Antibody Fv designs against ribosomal protein eL31

The target is eL31 (rpl31e), a protein of the large ribosomal subunit of Aeropyrum pernix.

Target sequence: MPSEGTWVYVVNLRRVYWGRRTRRAIRAVRMVREFVRRHTKADEVVIDNELNNYIWSRSREKPPARVKIIVSIREEEPEEGGERIRKAVVRLAGRKLRPGRYKG

Starting Fv: VH: QVQLQQSGPRLVRPSQTLSLTCAISGDSVSSNSAAWSWIRQSPSRGLEWLGRTYYRSDWYNDYAVSVKSRITVNPDTSRNQFTLQLNSVTPEDTALYYCARHDYDSWGYYFDYWGQGTLVTVSS VL: QSALTQPASVSGSPGQSITISCTGTSSDVGGWNYVSWYQQHPDKAPKVLLYEVSNRPSGVSSRFSGSKSGNTASLTISGLQAEDQADYHCSSYTSDSTYVFGGGTKLTVL

Folding the sequences together gives this model.
Amino acid sequence: MPSEGTWVYVVNLRRVYWGRRTRRAIRAVRMVREFVRRHTKADEVVIDNELNNYIWSRSREKPPARVKIIVSIREEEPEEGGERIRKAVVRLAGRKLRPGRYKG
Amino acid sequence: QVQLQQSGPRLVRPSQTLSLTCAISGDSVSSNSAAWSWIRQSPSRGLEWLGRTYYRSDWYNDYAVSVKSRITVNPDTSRNQFTLQLNSVTPEDTALYYCARHDYDSWGYYFDYWGQGTLVTVSS
Amino acid sequence: QSALTQPASVSGSPGQSITISCTGTSSDVGGWNYVSWYQQHPDKAPKVLLYEVSNRPSGVSSRFSGSKSGNTASLTISGLQAEDQADYHCSSYTSDSTYVFGGGTKLTVL
Repeated sequence: MPSEGTWVYVVNLRRVYWGRRTRRAIRAVRMVREFVRRHTKADEVVIDNELNNYIWSRSREKPPARVKIIVSIREEEPEEGGERIRKAVVRLAGRKLRPGRYKG
Repeated sequence: QVQLQQSGPRLVRPSQTLSLTCAISGDSVSSNSAAWSWIRQSPSRGLEWLGRTYYRSDWYNDYAVSVKSRITVNPDTSRNQFTLQLNSVTPEDTALYYCARHDYDSWGYYFDYWGQGTLVTVSS
Repeated sequence: QSALTQPASVSGSPGQSITISCTGTSSDVGGWNYVSWYQQHPDKAPKVLLYEVSNRPSGVSSRFSGSKSGNTASLTISGLQAEDQADYHCSSYTSDSTYVFGGGTKLTVL
């Protein structure tokens, strides 16, 4: 995985329906975060407001079965002088945007 | 082709509510791939994003911190338009107000279509 | 004060190249690749020139180019023409799911 860049993924969220109904949207957001960590090796994952609202949009029990996301990866230096971290910012992708690597 | 047509009063008294309307053609206010914003422009502050409304299986809003306590942006699906209400205005709210579309078809957050602009003066 | 810092004005002669800077923070320009540039002629609405730092929408001249380093984005206009005389605004998406703009730069073509 390059150190910085932008990617589009489709995340399958259907497994959240196998657990408790009252926690499905919470688990869907967690599943997106974990998916991004695995695929990008990000140290920190920030979920954009529009994506979060989309996942919760019908109810906490009825998240969408799939979600298309844009993931932007940047490396940052902490202000306290630690090691650079990989930060992923994740937002909702439009319908026409195809999965894959896009320019940084 | 998307077009945004603005309407509303050009003079508002201090403490009153500024109300503007943006009618949409060529797209739907409920499009899952768009968001609908209000942006204003003044000589002292330049362009300033105020807030947006968008539909993602339900209706949501995001507002700039500077106006969050005073602003409401509402869709009207039956008329295919959206509105700005800014309460308790002062002369500092005098500006050229634009509506604009934010499109997700590419990965960029940018405003691809703008209304014609409405100069609103807040004055006694 | 605007959230992003641009020079108030720049000038150049026809045929020259100029660069306009746009400086923000790690929460906007530095943290995202969602910097856009808008051209605004007098009495007109802004028109997008570049998005995602360097991409040109269809119909925008290749004389407009963009780049970013750290917290500063740059718009470069090569081969200046009289019609390039306008205001130029940068913007960025933020980590708070909002938008911020620069204060604008007036370009004068001499």

The target site spans a helix (N49 to S57), strand residues including T6, S72, K87 and R91, and neighbouring loops, one running from A93 to L97. Binder residues are labelled heavy or light, and numbering is sequential along each chain. All structures and outcomes here are computed predictions, untested by experiment. The starting Fv has no reliable placement on the target.

Design 1. With heavy N32D and light S95Y, the Fv far outperforms the start in silico. A defined complex emerges, in which heavy D32 in CDR-H1 forms a salt bridge with target R95, and light Y95 in CDR-L3 lies against target K87 and hydrogen-bonds to it. Engaging separate basic residues may fix the orientation, though neither replacement is tested alone. Both carry forward.

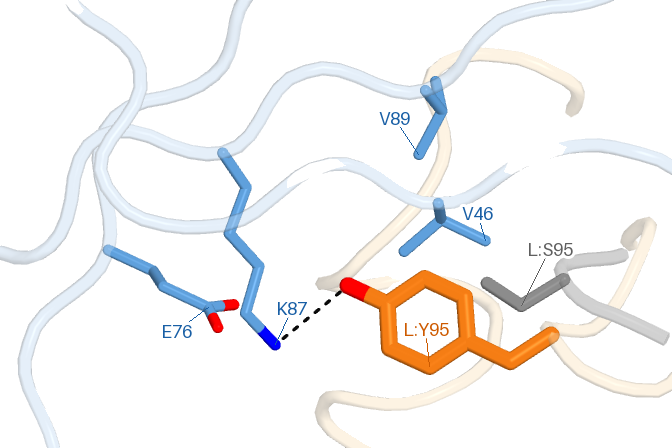
Light S95Y is shown with the old side chain in gray, the new in orange, and target V46, E76, K87 and V89 in blue. Each close-up shows one of several predicted models, with close polar atoms joined by dashes; the description keeps to bonds found in a majority of the models.

Design 2. Heavy S106Y and W107F, both in CDR-H3, leave performance about unchanged. Heavy F107 keeps most of the tryptophan's contacts, including target I70, L97 and Y102, but loses V8. Heavy Y106 bonds to target R91 through its backbone, which needs no aromatic ring. Neither is kept.

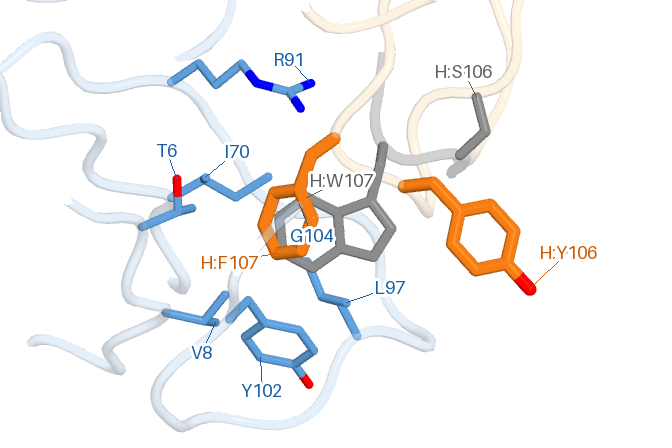
Heavy W107F and S106Y appear with target V8, I70, R91, L97 and Y102.

Design 3. Combining heavy W107F with light G31S and Y99W roughly matches design 1. The smaller ring gives up target V8, L97 and R91, while light S31 adds a hydrogen bond to target K87 and heavy R52 and Y109 engage target E50. Light W99 makes no lasting contact. Gains and losses may cancel, and the set is dropped.

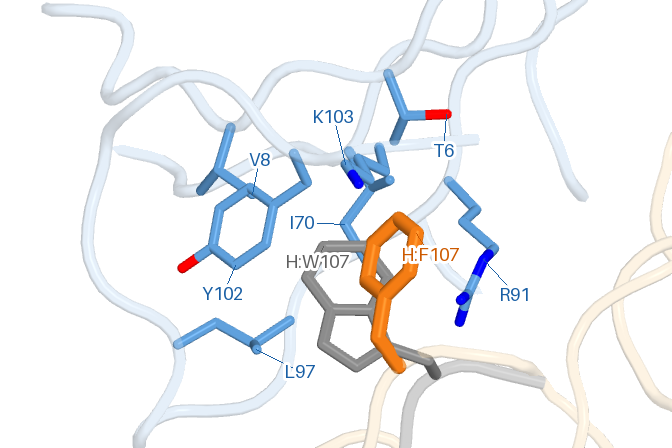
Heavy W107F is drawn with target T6, V8, I70, L97 and Y102.

Design 4. Heavy S33D and W107F with light N55D also finish level with design 1. Heavy F107 retains the tryptophan's contacts, and previously idle positions form salt bridges, heavy D33 with target R95 and light D55 with target K103. Exposed charge pairs may barely repay the cost of shedding water. Design 1 stays.

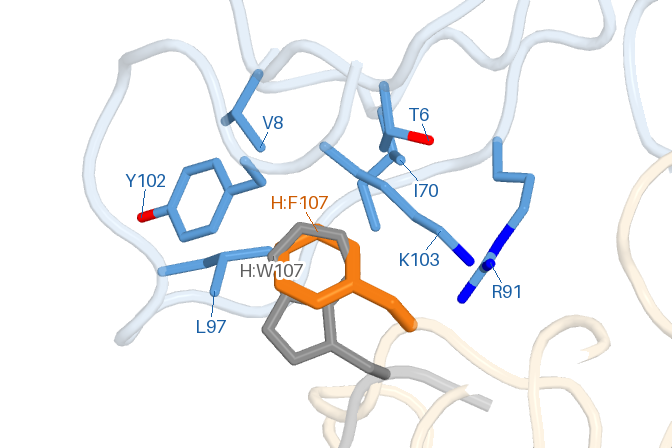
Target T6, V8, I70, R91 and Y102 accompany heavy W107F.

Design 5. Given heavy W107Y and light S36T and E52Y, the Fv outperforms design 1 in silico. Light E52 in CDR-L2 only grazes target R91, whereas the tyrosine hydrogen-bonds to target T6 and S72 and rests against T6 and G104. A ring tipped with a hydroxyl plausibly suits these small residues. Heavy Y107 leaves the aliphatic patch, keeps target Y102 and bonds to the backbone of K103, while light T36 has no steady partner. Elsewhere, heavy Y104 gains a backbone bond with target G94, and heavy Y109 and light Y34 lose hydrogen bonds. The replacements carry forward together, their contributions unresolved.

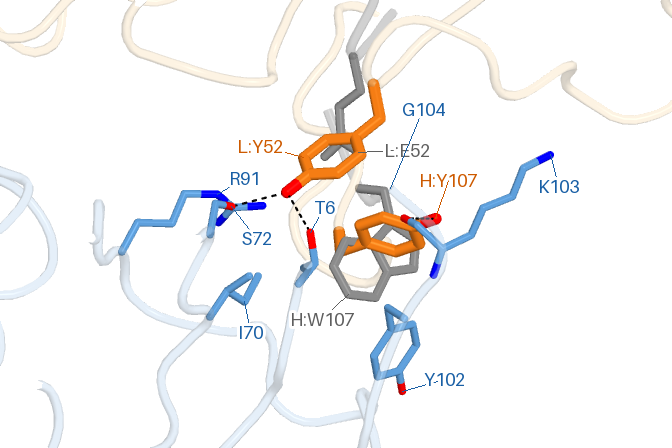
Heavy W107Y and light E52Y appear with target T6, S72, Y102, K103 and G104.

Design 6. Heavy R56V and S106Q with light S26K perform on a par with design 5. Heavy V56 meets target Y54 and L92 as the arginine does. Replacing weakly engaged serines, heavy Q106 settles against target L97 and Y102, and light K26 reaches target E77 and E79. Lost CDR-H3 contacts with target G94 and K96 may offset these gains. None is kept.

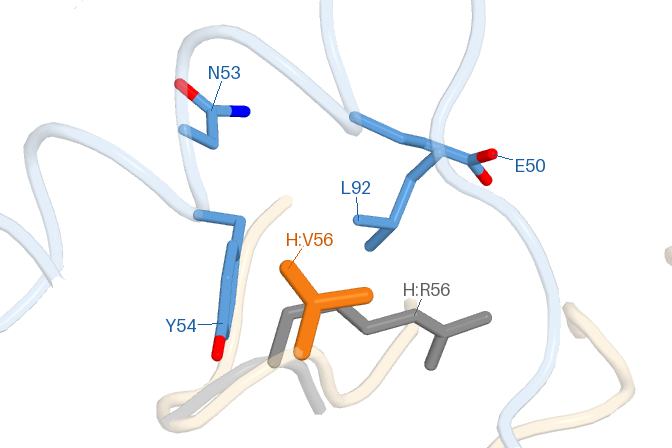
Heavy R56V is shown with target E50, N53, Y54 and L92.

Design 7. Heavy D32Q and Y104K with light Y93H and Y95R underperform design 5 by a wide margin in silico. The Fv can no longer be placed with confidence. The old side chains engage target R95, E50, D48 and K87, respectively, so several anchors change at once, and light R95 might also repel target K87. The set is discarded with no single cause established.

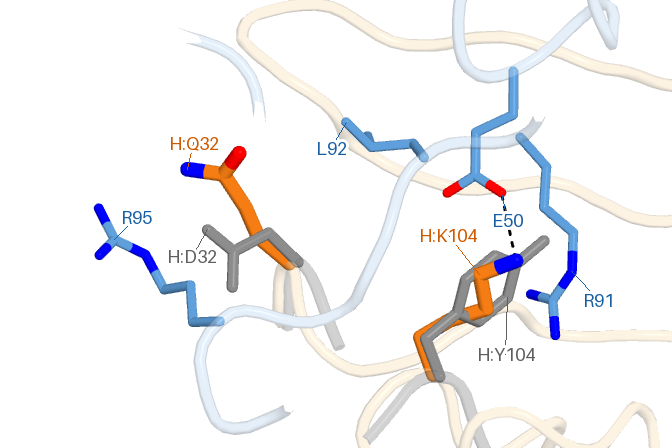
Heavy Y104K and D32Q are drawn with target E50, R91, L92 and R95.

Design 8. Carrying heavy Y107F and light T36H and Y52E, the Fv severely underperforms design 5 in silico. Its placement is again uncertain. The hydroxyls that bond to target K103, T6 and S72 are gone, yet heavy F107 and light E52 both occur in earlier defined complexes. The bulkier light H36, or the combination, may therefore be responsible. Design 5 stays.

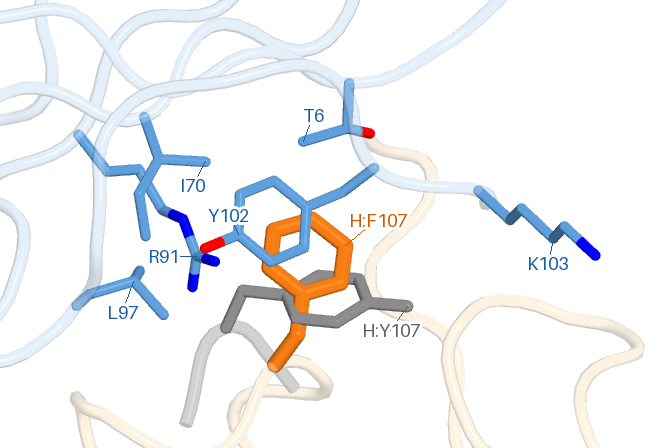
Heavy Y107F appears with target T6, I70, Y102 and K103.

Design 9. Heavy D58K with light N33D, D96S and Y99W outperforms design 5 in silico. Heavy K58 in CDR-H2 reaches target S57, where the shorter aspartate has no stable contact. Light D33 and S96 only brush the target, and light W99 has no steady partner. Light W32 gains target R91, and light Y52 and S54 engage target K103 as heavy Y107 loses its bond there. The benefit may thus be partly indirect. All four carry forward.

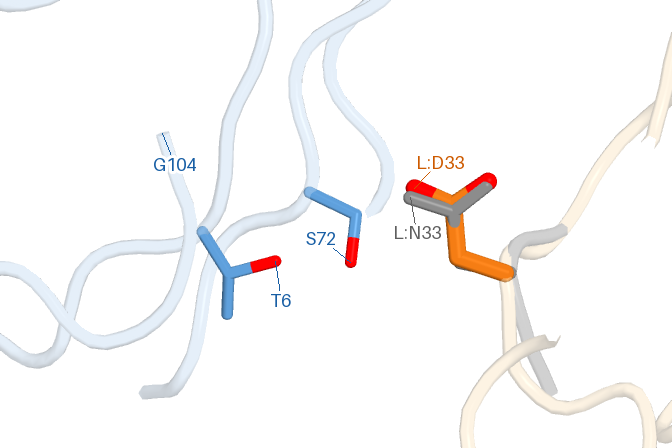
Light N33D is shown with target T6, S72 and G104.

Design 10. Heavy H102Q and Y107F make no appreciable difference against design 9. Neither residue at heavy 102 holds the target, and heavy F107 keeps target Y102 while losing I70. The tyrosine's hydroxyl appears dispensable here. Neither is retained.

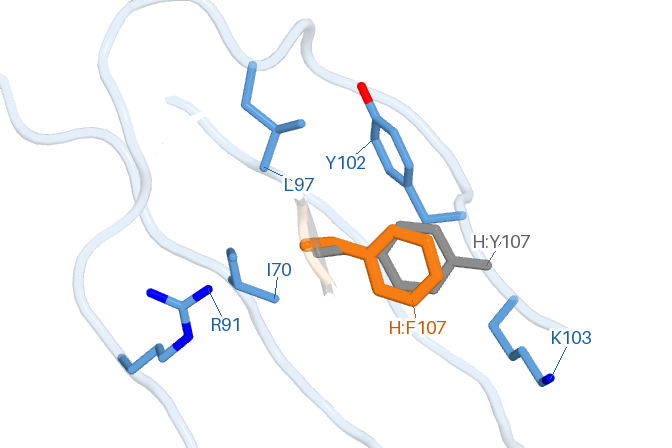
Target I70, L97, Y102 and K103 are drawn around heavy Y107F.

Design 11. With heavy R101K and Y107F and light Y93W, the Fv underperforms design 9 in silico. The contacts do not explain this: light W93 preserves the bond to target D48, heavy F107 adds target T6 and R91, and heavy 101 stays unengaged. Altered loop support within the antibody is one possibility. The set is dropped.

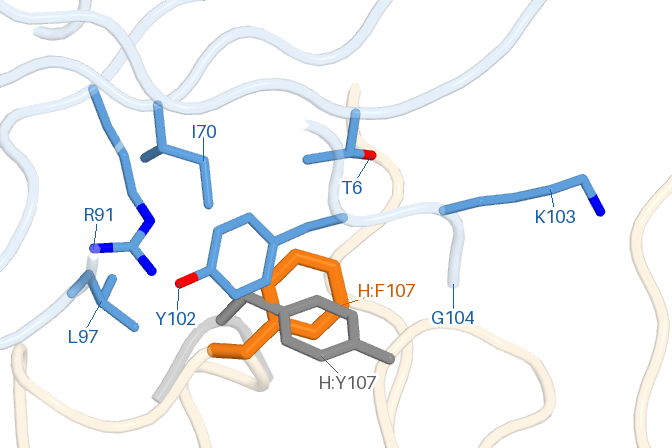
Heavy Y107F is shown with target T6, I70, R91 and Y102.

Design 12. Heavy R56Y alone underperforms design 9 in silico. Either side chain lies against target Y54 and L92, but the wider interface shifts. New heavy-chain contacts with target N53, S57 and R95 come as heavy D105 loses its bond to target K96, light W32 leaves target D48, and light Y52 releases target S72. Since valine is tolerated in design 6, the rigid, bulky ring seems a likelier cause than lost charge. The arginine stays.

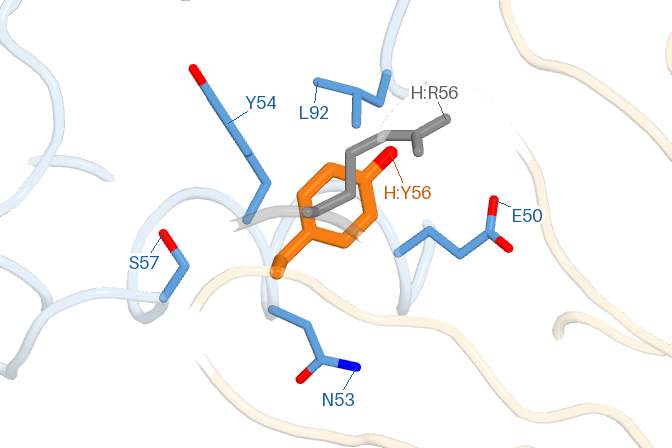
Heavy R56Y appears with target E50, N53, Y54, S57 and L92.

Design 13. Heavy S31E, Y107F and Y109W together outperform design 9 in silico. Unlike the idle serine, heavy E31 forms a salt bridge with target R95, whose backbone now bonds to heavy S33. Heavy F107 trades target I70 for T6 and keeps Y102. Heavy W109 stays against target R91 but forfeits the tyrosine's bond to target E50. Added negative charge beside one arginine and a broader ring beside another could both help. This becomes the best design so far.

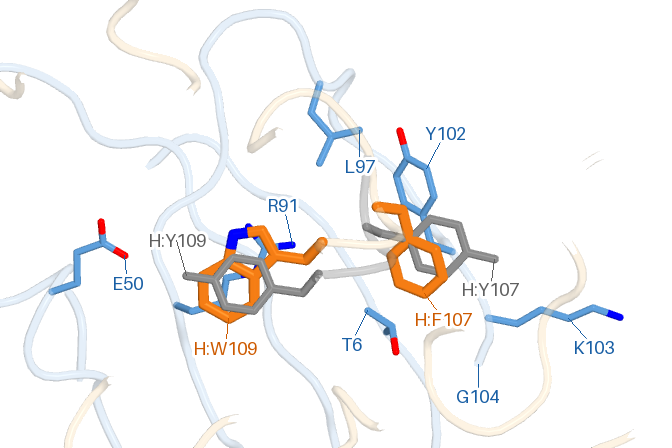
Heavy Y107F and Y109W are drawn with target T6, E50, R91 and Y102.

Design 14. An Fv with heavy E31S, H102Y and W109Y underperforms design 13 in silico. Heavy Y102, previously an unengaged histidine, bonds to target E50, as does heavy Y109, and heavy R52 takes over the salt bridge there from heavy R56. Heavy 31 and 33 both release target R95, a loss the extra bonds apparently cannot repay. None is kept.

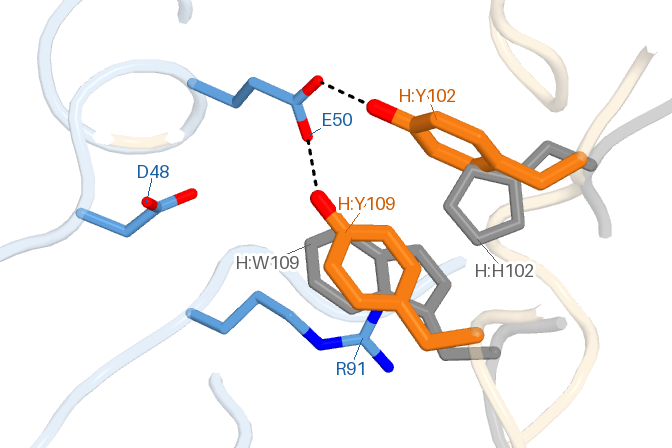
Heavy W109Y and H102Y appear with target D48, E50 and R91.

Design 15. Heavy E31S and W109Y, now with light S96Y, underperform design 13 in silico. Light Y96 finds no steady partner where the serine skims target N49. Heavy Y109 regains target E50 while the same links to target R95 disappear. The repetition suggests that heavy E31, W109 or both matter, and design 13 stays.

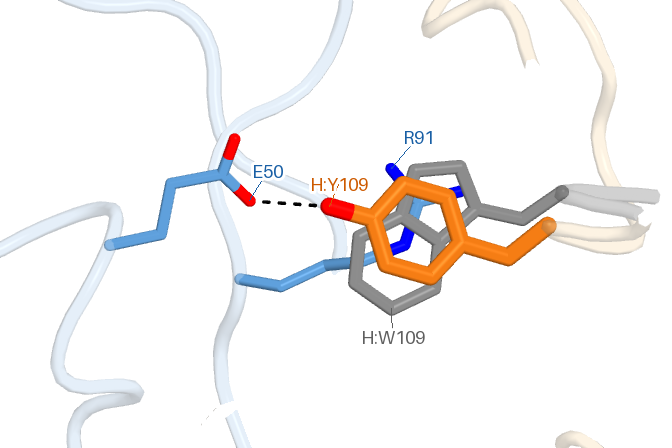
Heavy W109Y is shown with target E50 and R91.

Design 16. Pairing heavy S57R with D105Q gives a design that underperforms the best design so far in silico. Heavy R57 turns glancing contacts with target Y54, S57 and R58 into close ones, but brings its positive charge near target R58. Heavy Q105 keeps target K96 and loses G94 and R95. Repulsion, a looser hold on that loop, or both may be responsible. The pair is dropped.

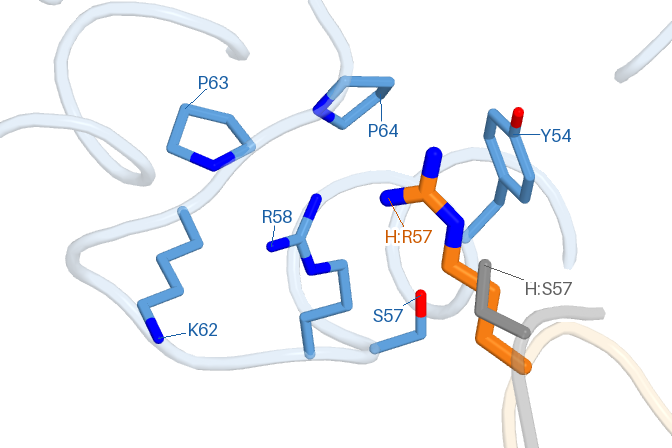
Heavy S57R is drawn with target Y54, S57, R58 and P64.

Design 17. Heavy H102Q and light R56K essentially tie with design 13. Neither position steadily contacts the target before or after, and heavy S33 loses its bond to target R95 without evident cost. Neither is adopted.

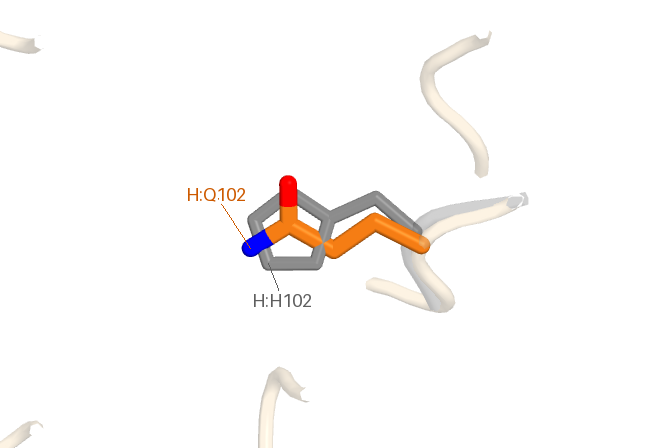
Heavy H102Q is shown with no target residue near enough to draw.

Design 13 is the best overall and far outperforms the start in silico, with moderate confidence in its predicted interface. It carries heavy S31E, N32D, D58K, W107F and Y109W, and light N33D, S36T, E52Y, S95Y, D96S and Y99W.

Final Fv: VH: QVQLQQSGPRLVRPSQTLSLTCAISGDSVSEDSAAWSWIRQSPSRGLEWLGRTYYRSKWYNDYAVSVKSRITVNPDTSRNQFTLQLNSVTPEDTALYYCARHDYDSFGWYFDYWGQGTLVTVSS VL: QSALTQPASVSGSPGQSITISCTGTSSDVGGWDYVTWYQQHPDKAPKVLLYYVSNRPSGVSSRFSGSKSGNTASLTISGLQAEDQADYHCSSYTYSSTWVFGGGTKLTVL

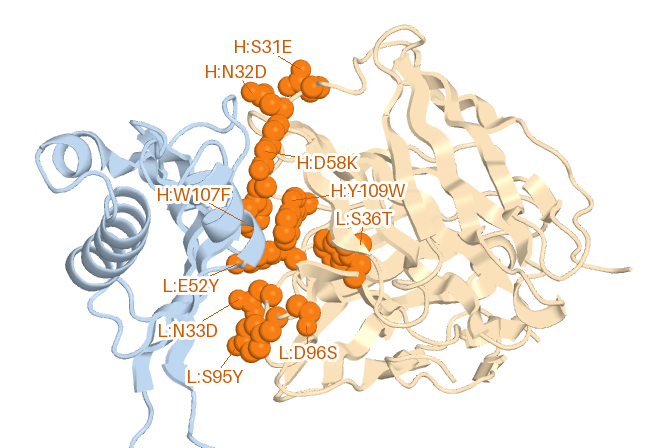
The final complex shows the target in pale blue, the binder in pale orange, and side chains that differ from the start as orange spheres.

The predictions favor acidic side chains at heavy 31 and 32 facing target R95, with heavy Y104 and D105 holding the backbone of that loop. They favor tyrosines where a ring and a hydrogen bond can work together: light 52 at target T6 and S72, light 93 at target D48, light 95 at target K87, and heavy 104 at target E50. Aromatic heavy W109 and light W32 and Y34 surround target R91, while heavy 107 accepts several aromatic rings against target Y102.

They disfavor tyrosine at heavy 56. Less certainly, because the replacements come in groups, they also disfavor arginine at heavy 57 beside target R58 and replacing the anchoring tyrosines or acids. Added salt bridges or hydrogen bonds do not by themselves ensure better predicted binding, especially when existing contacts are lost in exchange.